# Recognition of proteasome regulatory subunit 9 by a three-helix minibinder

Target, 26S proteasome non-ATPase regulatory subunit 9 from Neoptera (possibly one domain of it): METDDVVSRESVMTLIHEKDKIEDEIKQMKTILENNNIGMNEPLVDDNGFPRSDIDVYQVRHARHRIICLQNDHKKLMKEIENALHALHAQEQHVNGSSSSGVSTSFEHTEPIGRINFVSPNSPAADAGVLEGDIVVEFGSVNASNFKSLQDIGNIVQHSVGRSIAVRVKREGKFIRLSLTPCQWSGRGLLGCNILPWESVER

Starting minibinder, 72 residues: SNLSRRERRRRLEERGFDLLSDFYERFSARVEARGLTVADAWPAIEREAFALARRLGLRDREADYVVMNAFL

The site lay mainly between the target helix bearing Leu150 to Gln158 and the loop and strand running from Arg188 to Pro197. The binder's last residue, Leu72, rested against target Ile153, Val157 and Ile195, while its backbone hydrogen-bonded to that of Leu190, Leu191 and Gly192. Asp64, Tyr65, Met68 and Asn69 on the binder's third helix extended this contact, and the first two helices touched its margins.

All structures and outcomes here reflect a computational model's picture of the interface, and none was measured in a laboratory. Each mutant was made from, and compared with, the current lead, initially the starting design.

## 1. E46Y + F71A

Predicted affinity decreased sharply with E46Y + F71A, and the mutant could not be placed reliably. Binder Glu46, on helix 2, had only grazed target Gln151 and Asn155, while Phe71, ending helix 3, had shared a backbone hydrogen bond with target Leu190. Alanine can make that bond too, so lost bulk at 71 or added bulk at 46 may have been responsible.

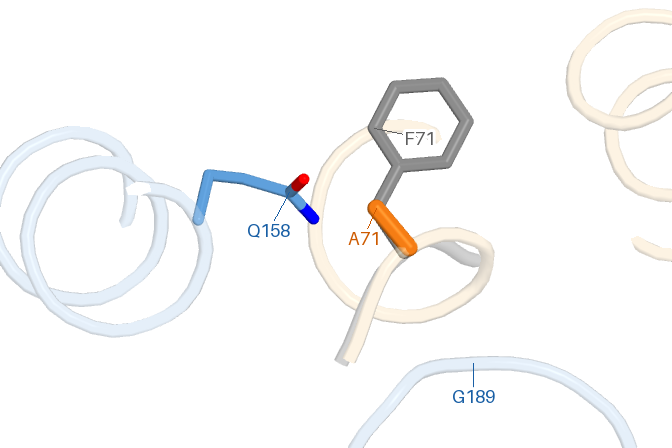
F71A overlaid on the earlier pose near target Gln158 and Gly189, with the old side chain gray, the new one orange and target residues blue. The close-ups each come from a single predicted structure, whose polar contacts are dashed; the description keeps to bonds found in a majority of the models.

## 2. R30S + D40E + F50N

R30S + D40E + F50N was expected to be a much weaker binder. On helix 2, Asp40 had formed a salt bridge with target Arg61, and Phe50 had leaned on target Gln151; Arg30, on helix 1, had no consistent partner. No dependable binding mode emerged. Glutamate keeps the charge but changes its reach, and asparagine gives up a broad nonpolar face, so either could have hurt.

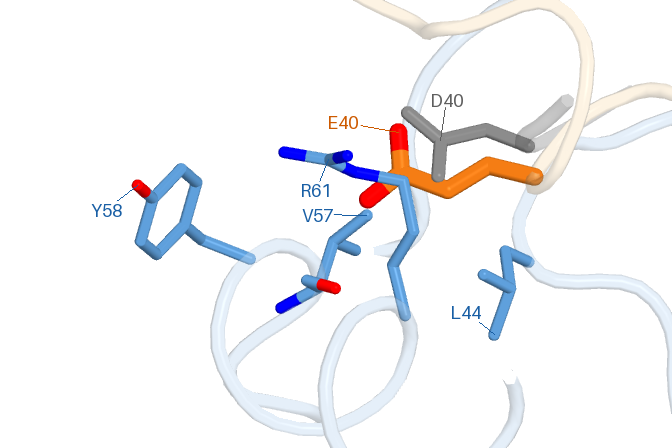
D40E beside target Leu44, Val57, Tyr58 and Arg61.

## 3. E46L + F71M

For E46L + F71M, predicted affinity was lower. The binder shifted, and Met71 merely brushed target Gln158, Gly189 and Leu190, without the backbone bond of Phe71. Leu46 stayed as peripheral as the glutamate it replaced. Binder Leu72 gained contact with target Leu191, apparently too little to compensate.

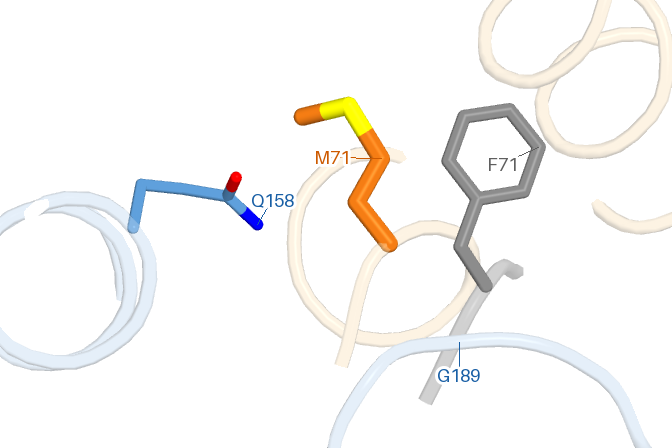
F71M near target Gln158 and Gly189.

## 4. L36W + D64S

L36W + D64S decreased predicted affinity and left the binder's placement uncertain. Leu36, in the loop after helix 1, had touched target Val45, and Asp64 had hydrogen-bonded to the backbone of target Leu150. A carboxylate suits the exposed amides at the start of a helix, and the shorter, neutral serine may have served less well, although the bulky tryptophan could also have contributed.

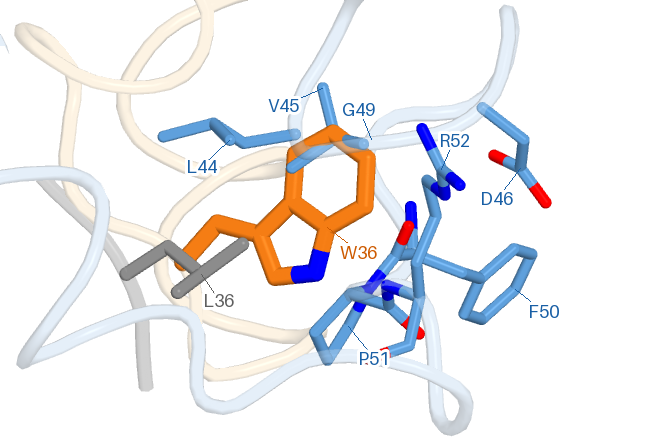
L36W beside target Val45, Phe50 and Pro51.

## 5. L36Y + W42H

A weaker binder was expected from L36Y + W42H. On helix 2, Trp42 had lain against target Gln158 and His159, whereas the smaller histidine held no lasting contact. Position 36 traded target Val45 for a glancing approach to Arg61. The binder moved, bringing its Arg9 to target Leu196, Pro197 and Trp198, but separating Phe17 and Ser21 from target Arg188, and Phe50 from target Gln151. The large indole may have helped to set the original orientation.

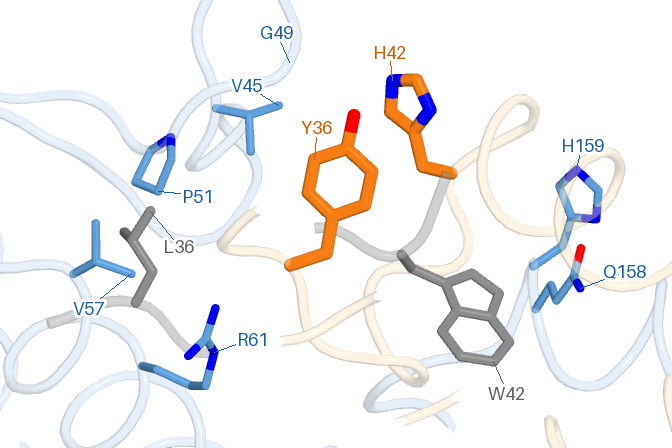
W42H and L36Y with target Val45, Arg61, Gln158 and His159.

## 6. S21N + M68E + L72Q

Predicted affinity was far lower for S21N + M68E + L72Q, which had no well-defined position on the target. Binder Ser21 had touched target Arg188, Met68 had covered target Leu150 and Gln151, and Leu72 had occupied the hydrophobic patch around target Ile153. Burying a charge or an amide against nonpolar groups is costly, a plausible explanation, though the mutations were not separated.

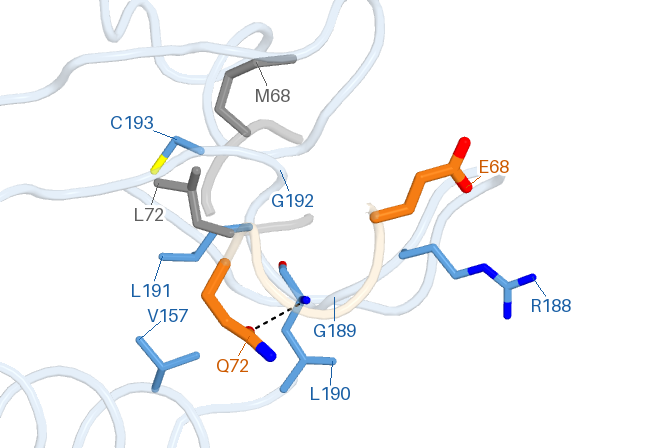
L72Q and M68E with target Val157 and Arg188 to Cys193.

## 7. F17Y + F50S + Y65I

F17Y + F50S + Y65I brought a large decrease in predicted affinity. One aromatic residue changed on each binder helix: Phe17 had met target Arg188, Phe50 had met Gln151, and Tyr65 had hydrogen-bonded to Asn117 while touching Leu150 and Leu196. The new contacts could not be trusted, but isoleucine lacks tyrosine's hydroxyl, and serine offers little of phenylalanine's surface.

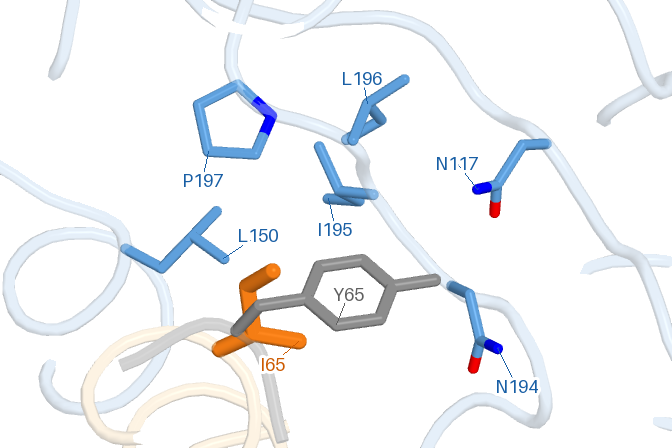
Y65I among target Asn117, Leu150, Leu196 and Pro197.

## 8. D40P + R61F + D64S

With D40P + R61F + D64S, the design was expected to be a far weaker binder, and no credible complex formed. The mutations removed the charges behind two salt bridges, binder Asp40 to target Arg61 and binder Arg61 to target Glu199, along with the carboxylate facing the target Leu150 backbone. Together these polar links may have held helices 2 and 3 in register.

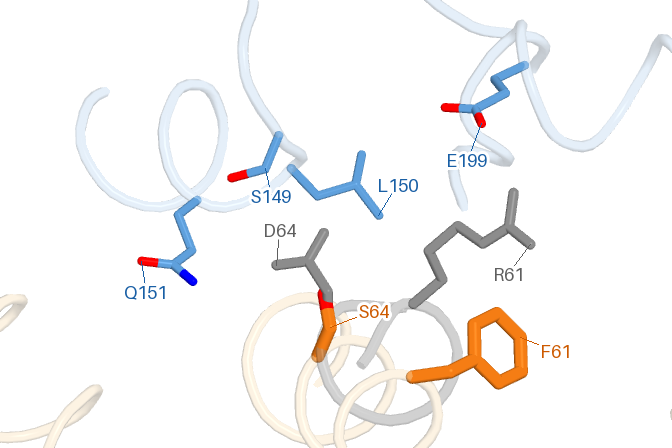
D64S and R61F near target Ser149, Leu150, Gln151 and Glu199.

## 9. A39M + Y65W + M68V

Predicted affinity decreased greatly for A39M + Y65W + M68V, and its orientation was unresolved. Binder Ala39 had sat against target His159, with Tyr65 and Met68 both touching target Leu150. The replacements were all hydrophobic, which suggests that shape mattered: positions 39 and 65 grew, while 68 became short and branched. Tryptophan also lacks a hydroxyl to offer target Asn117.

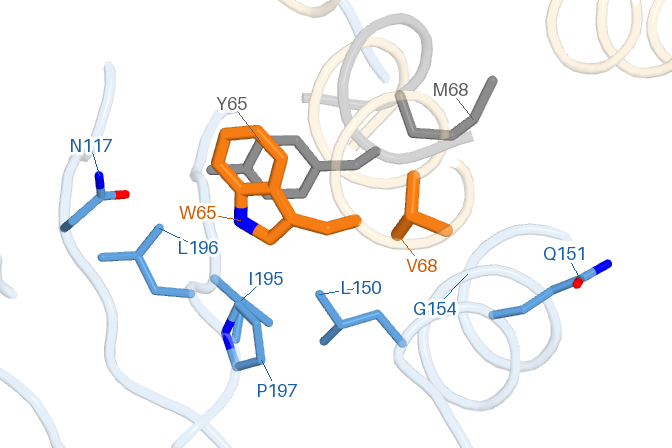
Y65W and M68V with target Asn117, Leu150, Gln151 and Leu196.

## 10. L36I + F71R

The L36I + F71R mutant had lower predicted affinity and no reliable docking arrangement. Isoleucine altered the branching of the side chain that had touched target Val45. Arginine put a positive charge on the residue that had bonded to target Leu190, perhaps unfavorably, since the same target loop carries Arg188.

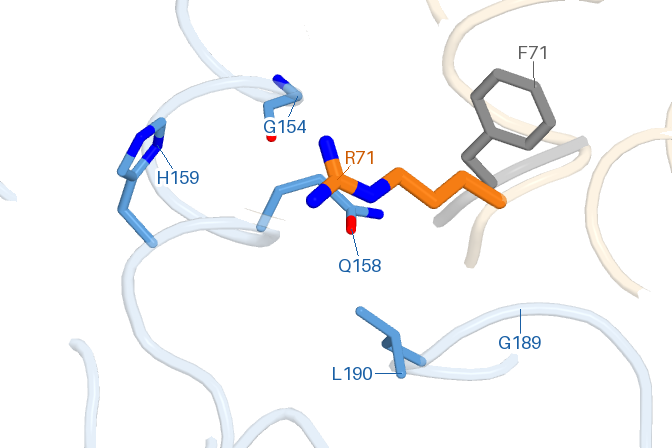
F71R beside target Gln158, His159, Gly189 and Leu190.

## 11. V31T + D40W + W42Y

A much weaker binder was expected from V31T + D40W + W42Y. Binder Val31 had made no persistent target contact, but tryptophan at 40 could not keep the salt bridge to target Arg61, and tyrosine at 42 offered a smaller ring to target Gln158 and His159. With the mutant's placement in doubt, a loss of support from helix 2 was only an inference.

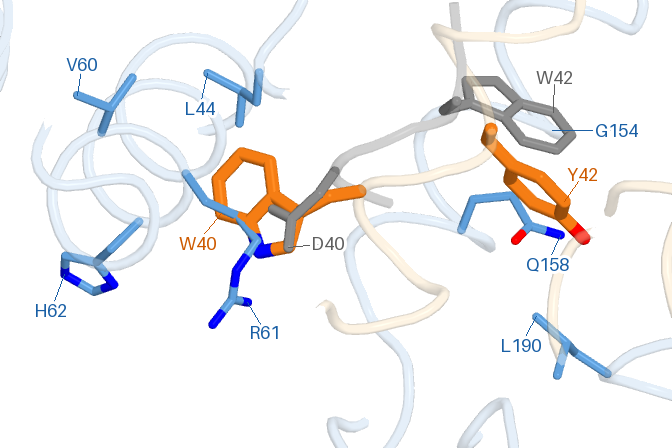
W42Y and D40W with target Arg61, Gly154, Gln158 and Leu190.

## 12. S21I + F71M

Predicted affinity increased sharply with S21I + F71M, which became the current lead. On helix 1, Ile21 lay against target Arg188 as serine had, presumably offering more nonpolar surface to the arginine's aliphatic stem. Met71 only skimmed target Arg188, Gly189 and Leu190, without the earlier backbone bond.

Binder Tyr24 gained contact with target Arg188 and Gly189, and Trp42 with Leu190, while Phe17 left Arg188 and Leu72 left Ile195. A closer fit around the target loop may explain the gain. F71M had also appeared in mutant 3, where predicted affinity decreased, but neither mutation was tested alone, so the credit belongs to the pair.

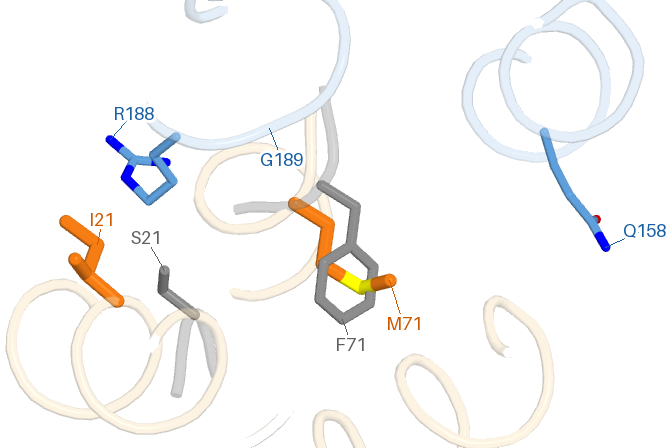
F71M and S21I with target Gln158, Arg188 and Gly189.

## 13. E46D + A70R + M71Y

For E46D + A70R + M71Y, predicted affinity was far lower than that of the new lead, and no trustworthy complex emerged. Binder Glu46 had scarcely reached target Gln151, whereas the backbone of Ala70 had hydrogen-bonded to target Arg188. An arginine at 70 might repel that partner, and a rigid tyrosine at 71 might fit the loop less easily than methionine.

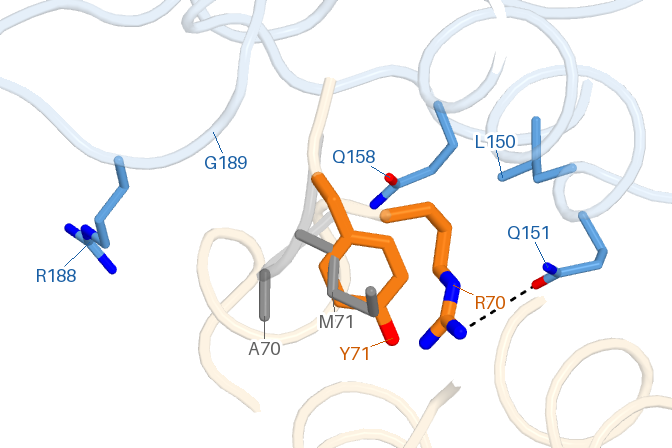
M71Y and A70R near target Leu150, Gln158, Arg188 and Gly189.

## 14. E32R + I45Y

E32R + I45Y greatly decreased predicted affinity. On helix 1, Glu32 had hydrogen-bonded to target Gln184, and arginine found no regular partner. Position 45, on helix 2, had no stable target contact before or after. Tyrosine there may have disturbed the binder's own packing, but the contacts alone did not explain so large an effect.

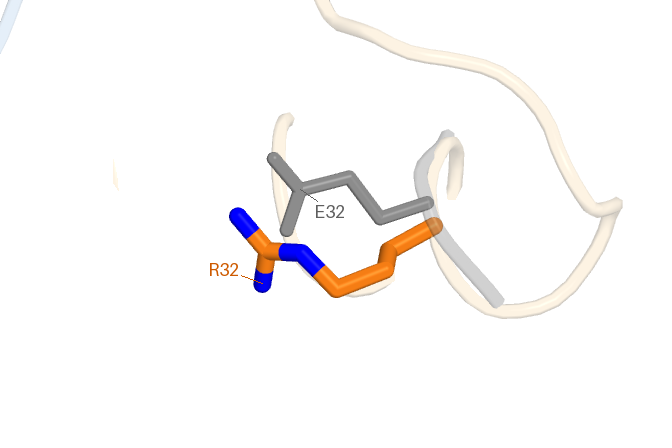
E32R, with no target residue close enough to be drawn.

## 15. L20I + E32R + D60P

L20I + E32R + D60P was expected to be a stronger binder and became the current lead. Arg32 only grazed target Gln184, giving up the hydrogen bond, and binder positions 20 (helix 1) and 60 (helix 3) still had no sustained target contact. Binder Asp40 gained a salt bridge to target Arg61, as seen in the starting design.

The benefit may have been indirect, perhaps through proline stiffening the start of helix 3 or isoleucine adjusting the core. E32R was tolerated in this setting, which cast suspicion on I45Y in mutant 14.

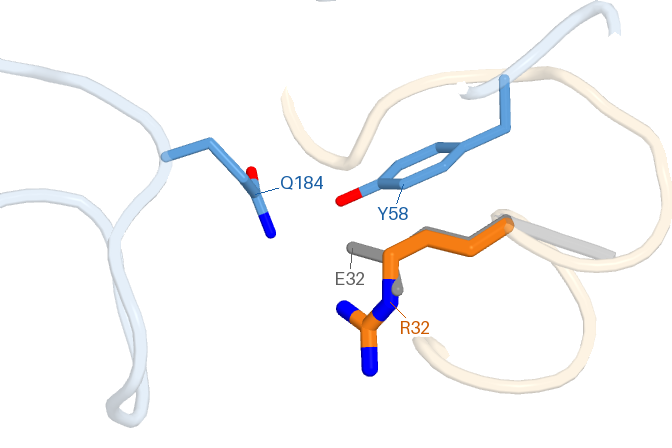
E32R with target Tyr58 and Gln184.

## 16. W42L + F50T + Y65N

Predicted affinity was much lower after W42L + F50T + Y65N. Binder Leu42 kept target Gln158 and Leu190 but lost Gly154, and Thr50 no longer held Gln151. Asn65 touched target Leu150 in place of tyrosine's bond to Asn117 and its contacts with Leu196 and Pro197. Binder Asp64 also let go of target Ser149 and Leu150. Although Met71 gained a backbone bond to target Leu190 and Leu72 reached Ile195, these apparently could not offset the missing aromatic surface.

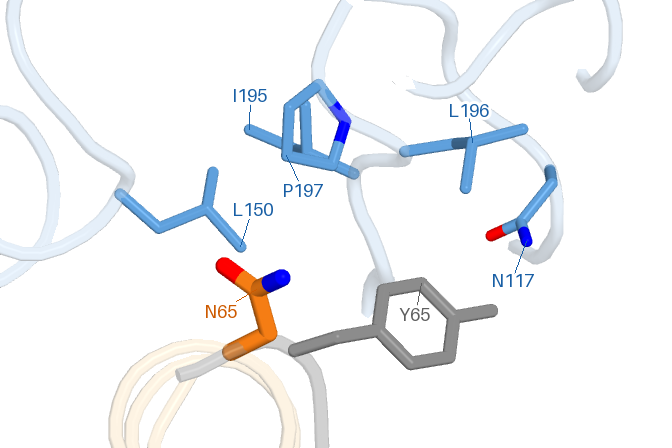
Y65N among target Asn117, Leu150, Leu196 and Pro197.

## 17. M71Y + L72S

M71Y + L72S caused a steep decrease in predicted affinity, leaving the binding mode undefined. Binder Leu72 had nestled against target Ile153, Val157 and Leu191. Serine keeps the backbone groups that had bonded to the target loop but cannot fill that hydrophobic space. Tyrosine at the lightly engaged position 71, also present in mutant 13, may have added to the loss.

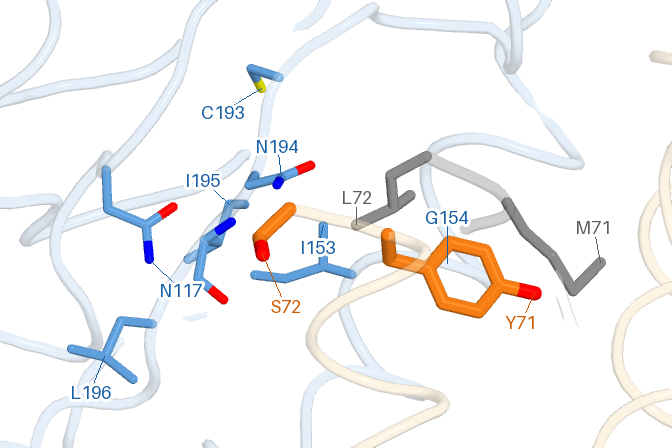
L72S and M71Y near target Ile153, Gly154, Asn194 and Ile195.

## What the target wants

The best design overall was mutant 15, carrying L20I + S21I + E32R + D60P + F71M relative to the start. Its predicted affinity was far higher than the starting design's, and its interface was modelled with confidence.

Final sequence: SNLSRRERRRRLEERGFDLIIDFYERFSARVRARGLTVADAWPAIEREAFALARRLGLRPREADYVVMNAML

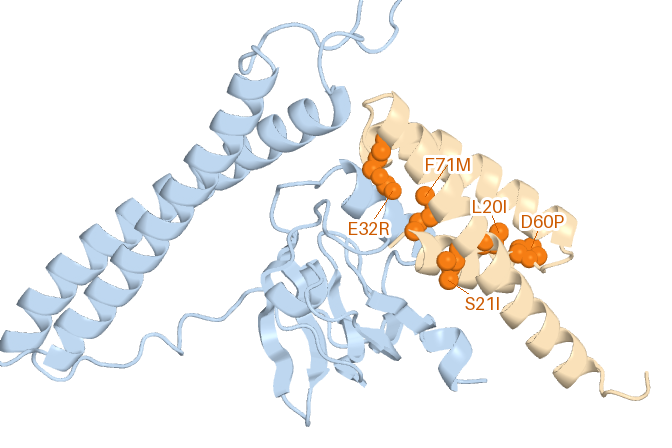
The final complex, with the target pale blue, the binder pale orange and side chains that differ from the start as orange spheres.

The predictions favor a binder ending in a nonpolar residue such as Leu72, with its side chain against target Ile153, Val157 and Leu191 and its backbone bonded to the Leu190 to Gly192 loop. On helix 3, they favor a carboxylate at 64 for the backbone of target Leu150 and Gln151, flexible Met68 over those same residues, and Tyr65 joining Asn117 to Leu196 and Pro197. Binder Asn69, never mutated, bonded to target Ile195 and, like the small Ala70, to Arg188.

Around this core, the favored pattern has Ile21 and Tyr24 against target Arg188, accompanied by Met71. Helix 2 supplies large aromatic groups, Trp42 for target Gly154, Gln158 and Leu190 and Phe50 for Gln151, together with Asp40 opposite target Arg61.

The predictions disfavor combinations that put polar residues at binder positions 68 or 72, shrink the rings at 42, 50 or 65, replace the aspartates at 40 or 64, or add arginine at 70 or 71. Because every mutant carried several changes, these preferences are firmer as a pattern than at any single position.